# Tuning a nanobody against a Microscilla membrane protein

The target was a cytoplasmic membrane protein from Microscilla, of which the sequence below may be a single domain. The binder was a 120-residue nanobody. Every structure and every outcome described here was computed, and none was measured.

Target sequence: MVGCAPKTYTSLEEAMKHPEKVESLTLAWERLRVFPEEILQMKNLQRLNLKNNQLRSLPAEIATLQKLERIDLSNNKFKTLPTGVDKLPKLERLQLMRNPIPKELRAAILKKLPNTAVNF

Starting nanobody: QVQLQESGGGLVQAGGSLRLSCAASGSIDSNYVLGWYRQAPGKEREQVAGIKASGIAQYADSVKGRFTISRDNDTVYLQMNSLKPEDTAVYYCAAEDIALFRDWGENLYWGQGTQVTVSS

Computed backbone of the complex, before any changes:
């Protein structure tokens, strides 16, 4: 089905009923301080929106979500490249706008993600 | 398409209050976060506050305790108390569909802006 976007789940409660079916999840604007580990059960996840939270890190196990293509981490509390995202083989887009990442780190981050469009 | 119309800006003395309102029209559903951004001269546009249909709200650190965002369906309000000269900016209403994974900025709609000026 060309051009058909997958359903985006907007709550962990609904997503966790059948985590294997979840391809797109948004938990944007949820005041999250810690990454919800339940997301790691969504092995088919392609699109993850965690924008506008208070996250400082990702678990290294994020790298097990090997179908991830797009991650939005804008407006969080990351000070460096989030752990594990450089090991995601299909990552096409990573949004990092409005995180406290020093400008001098941007070139190094881009070198670790040569096949990813990164927005600071 | 979403259209946004702000009102309520103006000139106020330091320590005073203003209430901004914004009417959103068009295709608004529960996946939209309504909020406020501001841009002072020579500075980048910054997020001030946002609120989900569920009522979950977030604030920039610089306004916490002084500003309150609220939402009545497709109308969003920003109550601004204890105003300081550094709050002087153009304030923009914004609507964001958090379930969409489009190119940078394509899921955000903006109002025209309303000037808030806080005098010493």
């Amino acid at each position: 089905m060309v051009g058909c976007a997958p359903k985006t789940y907007t709550s962990l409660e609904e997503a966790m009923k059948h985590p294997e079916k979840v391809e797109s999840l948004t938990l944007a604007w949820e005041r999250l301080r810690v990454f919800p580990e339940e997301i790691l059960q969504m092995k088919n996840l392609q699109r993850l929106n965690l924008k506008n939270n208070q996250l400082r890190s990702l678990p290294a196990e994020i790298a097990t979500l090997q179908k991830l293509e797009r991650i939005d981490l804008s407006n969080n509390k990351f000070k460096t490249l989030p752990t594990g995202v450089d090991k995601l083989p299909k990552l096409e887009r990573l949004q990092l706008m409005r995180n406290p990442i020093p400008k001098e780190l941007r070139a190094a981050i881009l070198k670790k993600l040569p096949n990813t469009a990164v927005n600071f | 398409q979403v259209q946004l119309q702000e009102s309520g800006g103006g000139l106020v003395q330091a320590g005073g209050s203003l209430r901004l309102s914004c009417a959103a029209s068009g295709s608004i559903d529960s996946n939209y976060v309504l909020g406020w951004y501001r841009q002072a001269p020579g500075k980048e546009r910054e997020q001030v506050a946002g609120i989900k249909a569920s009522g979950i709200a977030q604030y920039a650190d610089s306004v916490k305790g002084r500003f309150t965002i609220s939402r009545d369906n497709d109308t969003v309000y920003l109550q601004m108390n204890s105003l300081k000269p550094e709050d002087t900016a153009v304030y923009y209403c914004a609507a964001e569909d958090i379930a969409l994974f489009r190119d940078w900025g394509e899921n955000l709609y903006w109002g025209q802006g309303t000037q808030v000026t806080v005098s010493s």

Residues are numbered sequentially along each chain, without an antibody numbering scheme.

The site combined loops and strands. In the starting model, the nanobody's CDR1, CDR2 and framework gathered around a target loop running from A28 to R31, with the framework also reaching target N52 and N75. CDR3 extended over strands bearing target T26, R47, N49, R70 and R93.

Each variant was made from, and compared with, the working design, meaning the best one so far. All substitutions were in the nanobody.

## 1. D103W

D103, in CDR3, only grazed target R93. With tryptophan there, the variant ranked about level with the starting design and was not kept. W103 rested against target R93, and nanobody W104 reached target V118, but the added contact brought no predicted benefit.

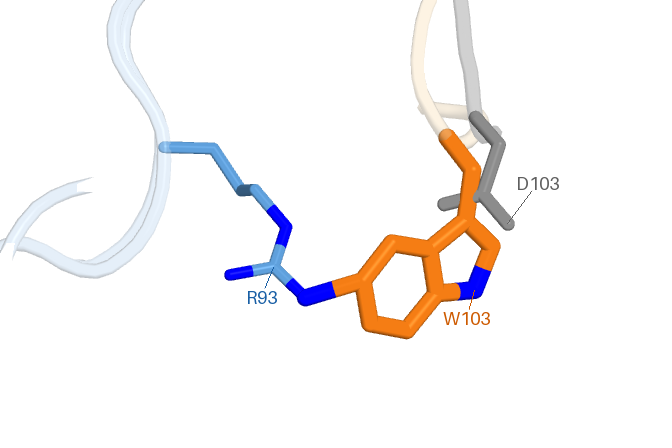
D103W beside target R93, with the old side chain in gray, the new one in orange and the target's residues in blue. Dashes in these pictures mark polar contacts in a single prediction; a bond that most other predictions lack is treated as absent in the text.

## 2. G50N/I98S

G50, in CDR2, brushed target W29. I98, in CDR3, lay against target A28 and hydrogen-bonded through its backbone to target T26 and N49. The variant was predicted to bind far worse and was dropped. Its complex could not be modelled reliably. Asparagine may have crowded the tryptophan, or serine may have given up useful nonpolar contact, but the effects could not be separated.

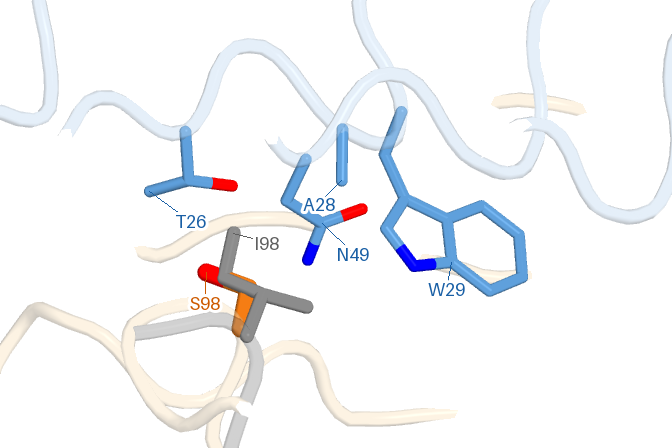
I98S with target T26, A28, W29 and N49.

## 3. A57Q

The backbone of CDR2 residue A57 formed a hydrogen bond with target R31. Glutamine left predicted binding essentially unchanged, so alanine stayed. Q57 made only glancing contact with target R31, which suggested that the backbone bond was not critical.

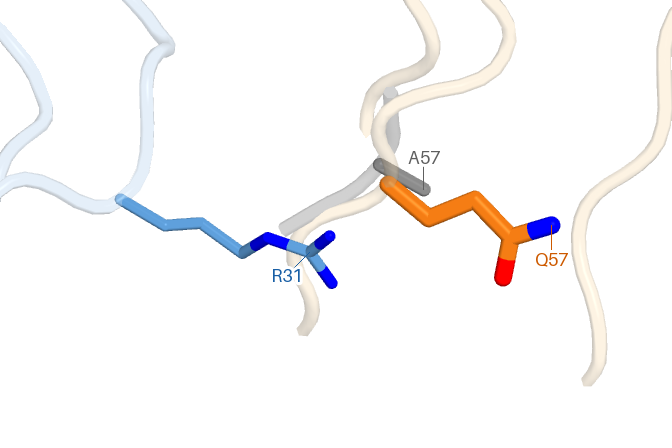
A57Q next to target R31.

## 4. A99T

A99, in CDR3, sat against target T8 and hydrogen-bonded to it through the backbone. This substitution was expected to enhance affinity, and the variant became the working design. T99 retained both interactions. Nanobody D103 gained a salt bridge with target R70, while nanobody W104 left target Q95. Threonine's branched side chain may have fitted the surface more closely or steadied the loop.

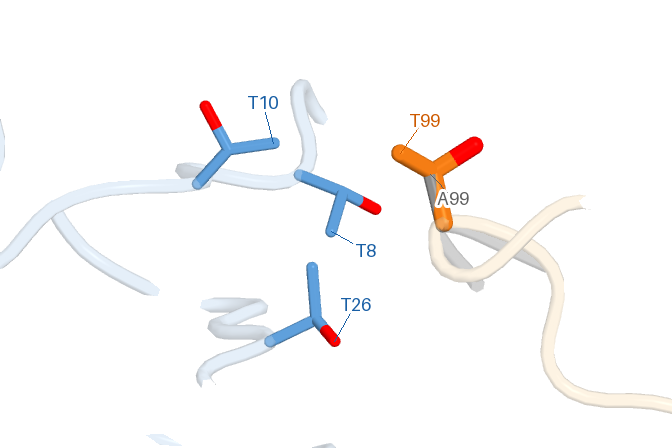
A99T with target T8, T10 and T26.

## 5. F101T

The ring of F101, in CDR3, lay across target R47, L48 and N49. The threonine variant ranked lower and was discarded. T101 offered just a backbone hydrogen bond to target R70, although nanobody Q58 picked up contact with target R31. A small polar residue probably could not replace a broad ring, which can cover the nonpolar stretch of an arginine side chain.

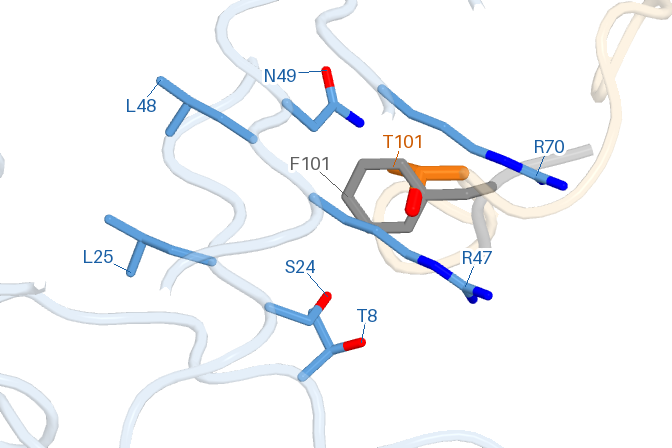
F101T among target T8, S24, L25, R47, L48, N49 and R70.

## 6. E96T

E96, in CDR3, formed a salt bridge with target K51. Threonine was expected to reduce affinity, and glutamate was retained. Shorter and uncharged, T96 found no lasting partner. Nanobody Q58 gained contact with target R31, but nanobody Q47 lost its hydrogen bond to target N75, and D103 its bridge to target R70. The charge pair may therefore have helped position other parts of the interface.

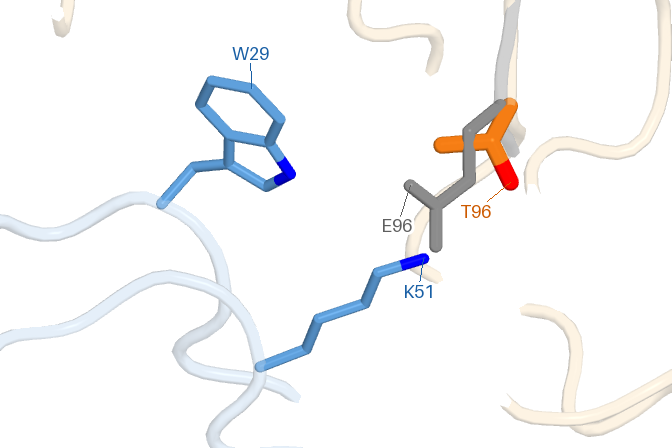
E96T with target W29 and K51.

## 7. K52L/A57E

K52, in CDR2, hydrogen-bonded to the backbone of target A28, leaned on target W29 and paired with target E30. A57 had its backbone bond to target R31. Together the substitutions ranked far lower, and neither was kept.

L52 preserved only the tryptophan contact, E57 merely skimmed the same tryptophan, and nanobody Q47 lost its bond to target N52. Removing a positive charge and adding a negative one near target E30 was plausibly unfavorable, though neither substitution was tested alone.

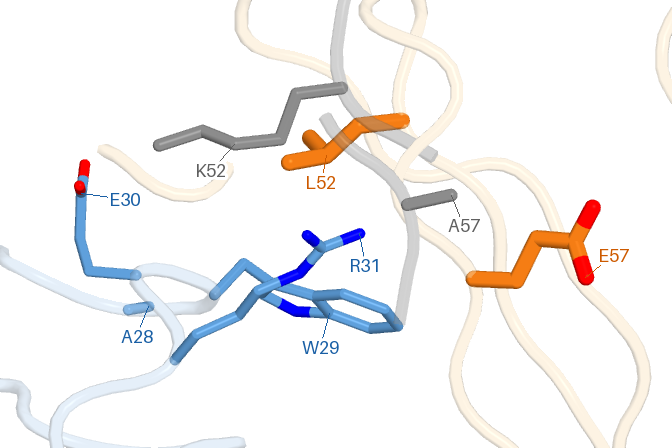
K52L/A57E with target A28, W29, E30 and R31.

## 8. F101L/D103L

F101 covered target R47, L48 and N49, while D103 now had a salt bridge with target R70 and a backbone bond to target R93. Predicted binding was worse with the leucines, so the working design stood. L101 still met target R47 and N49 but missed L48, L103 made no consistent contact, and nanobody T99 lost its backbone bond to target T8. Less coverage, the missing charge or both could have been responsible.

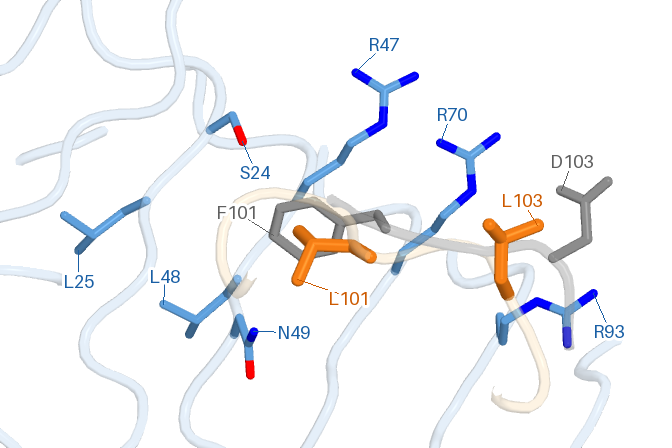
F101L/D103L with target S24, L25, R47, L48, N49, R70 and R93.

## 9. F101Y/D103E

These substitutions added a hydroxyl to the ring lying over target R47, L48 and N49, and lengthened the acid paired with target R70. The variant ranked lower and was set aside. Y101 only grazed target R47, R70 and D72, and E103 had no stable partner, although nanobody W104 regained target Q95. Preserving aromaticity and charge was not enough, perhaps because this stretch of CDR3 depended on an exact fit.

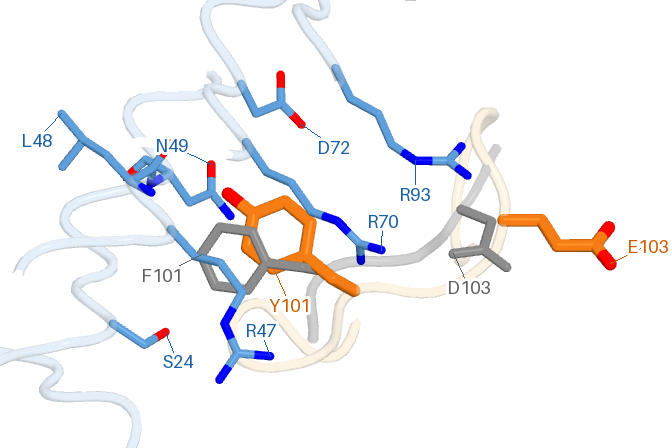
F101Y/D103E with target S24, R47, L48, N49, R70, D72 and R93.

## 10. I56L/W104E

I56, in CDR2, touched target R31, and W104, in CDR3, had come to rest against target A117 and N119. The variant was predicted to bind better and became the working design, adding both substitutions to A99T.

L56 contacted target E30 as well as R31, and nanobody Q58 also reached target R31. E104 formed salt bridges with target K51 and R98 and lay against target M97. An acid plausibly suited this basic surface, but leucine's wider contact may also have contributed.

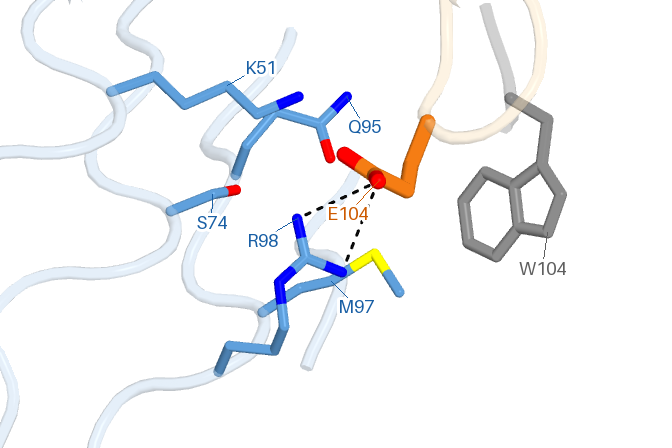
W104E with target K51, S74, Q95, M97 and R98, the old binder being laid onto the new pose.

## 11. K52W/Q58W

K52 engaged target A28, W29 and E30. Q58, also in CDR2, touched target W29 and R31 and hydrogen-bonded to the backbone of target N52. A large reduction in affinity was predicted, and the variant was rejected. No dependable binding arrangement emerged. The bulky rings may have crowded the target loop while removing polar bonds, though their separate costs remained unknown.

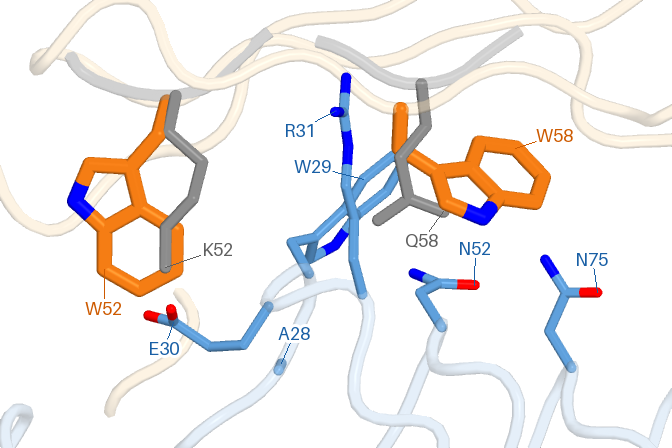
K52W/Q58W with target A28, W29, E30, R31, N52 and N75.

## 12. G50R

G50 had only marginal contact with target W29. With arginine in its place, the variant ranked far lower and was not carried forward.

R50 did press against the tryptophan, but nanobody Q47 lost its bond to target N52, and F101 lost a backbone bond to target R70. Nanobody E104 exchanged target K51 for R47. Glycine probably left room that target W29 needed, a reading also consistent with G50N/I98S.

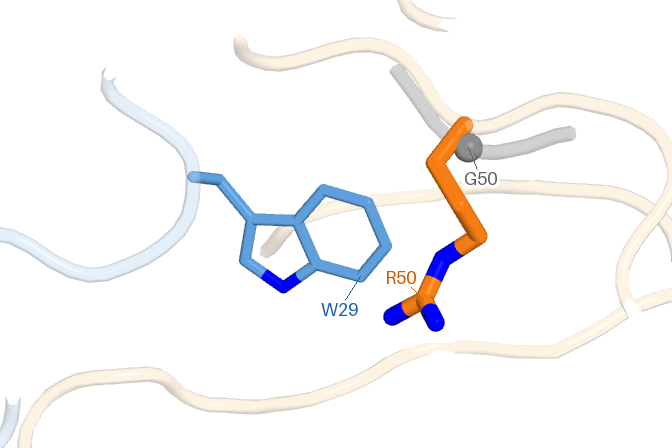
G50R beside target W29.

## 13. A57H

A57 still met target R31 through its backbone. Histidine made no appreciable difference to the ranking and was not adopted. H57 kept the backbone bond, while nanobody Q58 lost contact with target R31. As with A57Q, a larger side chain seemed to be tolerated without adding anything.

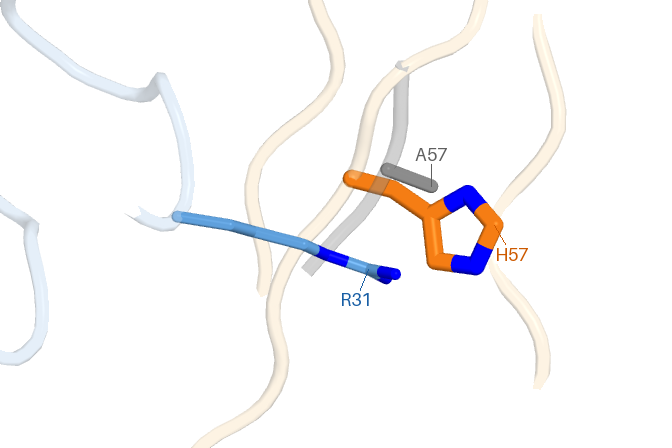
A57H next to target R31.

## 14. Q58Y

Q58 lay against target W29 and R31 and bonded to the backbone of target N52. The tyrosine variant was predicted to bind worse, so glutamine remained. Y58 kept only the tryptophan contact, and nanobody E104 lost its bridge to target K51. An aromatic neighbor for target W29 apparently could not make up for the hydrogen bond of glutamine's amide.

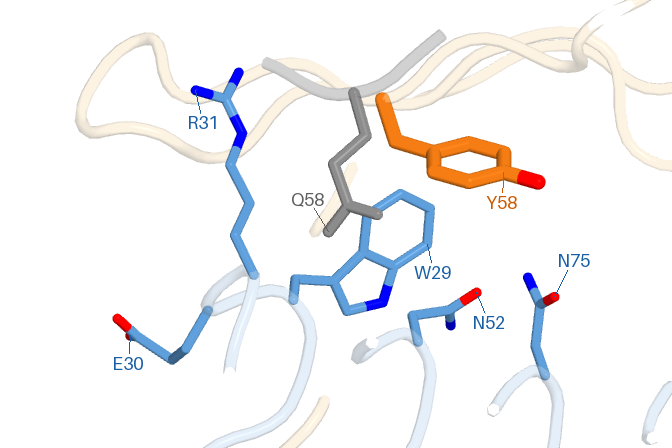
Q58Y with target W29, E30, R31, N52 and N75.

## 15. E106G

E106, in CDR3, had no consistent contact with the target. Replacing it with glycine produced a higher-ranking variant, which became the working design.

G106 made no lasting contact either, but the rest of CDR3 shifted. Nanobody E96 gained a hydrogen bond to target W29, F101 reached target D72, and R102 met target M97. Meanwhile, nanobody F101 lost its backbone bond to target R70, and E104 left target K51 and M97. The benefit was probably indirect, with glycine's flexibility letting the loop settle differently.

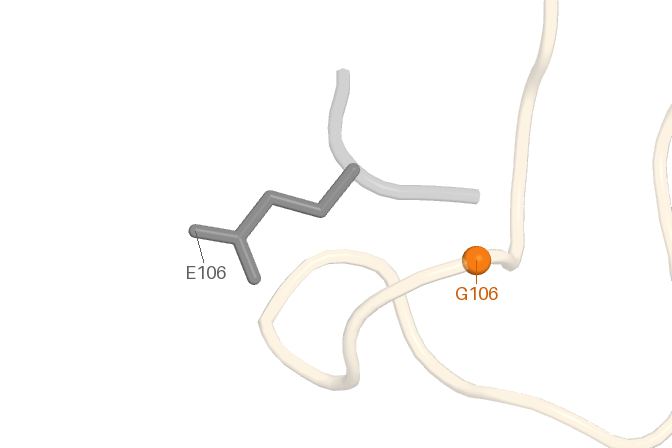
E106G, with the old binder laid onto the new pose and no target residue near enough to be drawn.

## 16. T99S

T99 rested against target T8. Serine, which lacks threonine's methyl group, was expected to reduce affinity and was not kept. S99 touched target T8 and bonded to it through the backbone, and nanobody D61 gained a salt bridge with target K77. However, nanobody I98 no longer nestled against target T26, and F101 left target D72. Since threonine had outranked both alanine and serine, its branched shape probably helped to seat the loop.

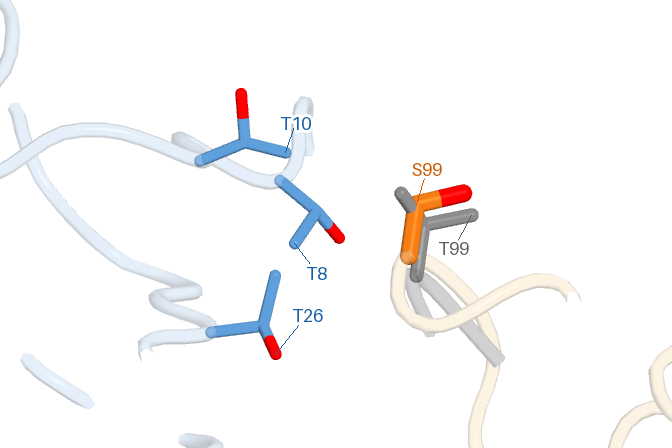
T99S with target T8, T10 and T26.

## 17. V33I

V33, in CDR1, sat against target W29. The slightly larger isoleucine ranked lower, leaving the working design unchanged. I33 still touched the tryptophan and nanobody Q58 gained contact with target N52, but nanobody E96 lost its hydrogen bond to target W29. The extra carbon may have nudged the ring out of position.

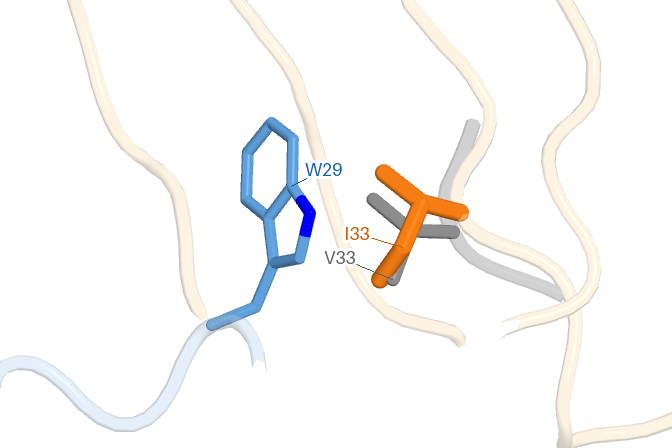
V33I beside target W29.

## 18. V33W

Here the same valine, lying against target W29, gave way to tryptophan. Binding was predicted to be worse, and valine was retained. W33 met the target's ring, but nanobody Q47 and Q58 both lost their hydrogen bonds to target N52. Together with V33I, this suggested that there was little spare room around target W29.

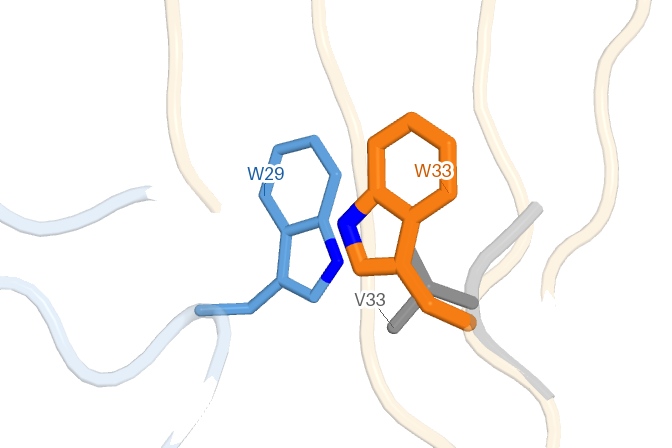
V33W beside target W29.

## The final design

The best design came from variant 15 and carried I56L/A99T/W104E/E106G. It ranked far higher than the starting nanobody, and its interface was modelled with confidence.

Final nanobody: QVQLQESGGGLVQAGGSLRLSCAASGSIDSNYVLGWYRQAPGKEREQVAGIKASGLAQYADSVKGRFTISRDNDTVYLQMNSLKPEDTAVYYCAAEDITLFRDEGGNLYWGQGTQVTVSS

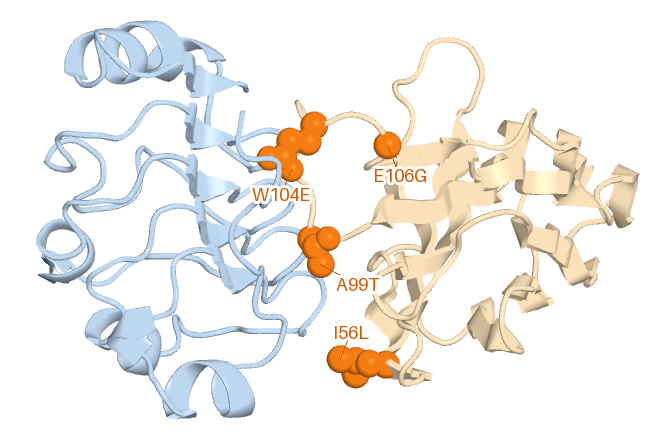
The whole final complex, with the target in pale blue, the binder in pale orange and the side chains that differ from the start as orange spheres.

## What this target wants from a binder

The predictions favored a close, uncrowded fit around target W29: valine at nanobody position 33, glycine at 50, and glutamine at 58 to bond with the backbone of target N52. Nanobody Q47, never varied, added bonds to target N52 and N75. K52 supplied a positive charge for target E30, although it was only replaced alongside other substitutions. Position 57 tolerated glutamine or histidine without gain.

In CDR3, the predictions favored a branched threonine at 99 against target T8 and phenylalanine at 101 over target R47, L48 and N49. Nanobody I98 linked its backbone to target T26 and N49, but its side chain was never tested alone. Glycine was preferred to glutamate at 106, away from direct contact.

Acidic side chains appeared to suit the target's basic residues, most clearly nanobody E96 opposite target K51. In the final model, D103 paired with target R70 and R93, though tryptophan had been tolerated at that position early on. E104 ended up paired with target R47, but its partners varied and it shared its credit with L56.

The predictions argued against extra bulk beside target W29, against removing the charge at nanobody position 96, and against trading the ring at 101 for a small polar side chain.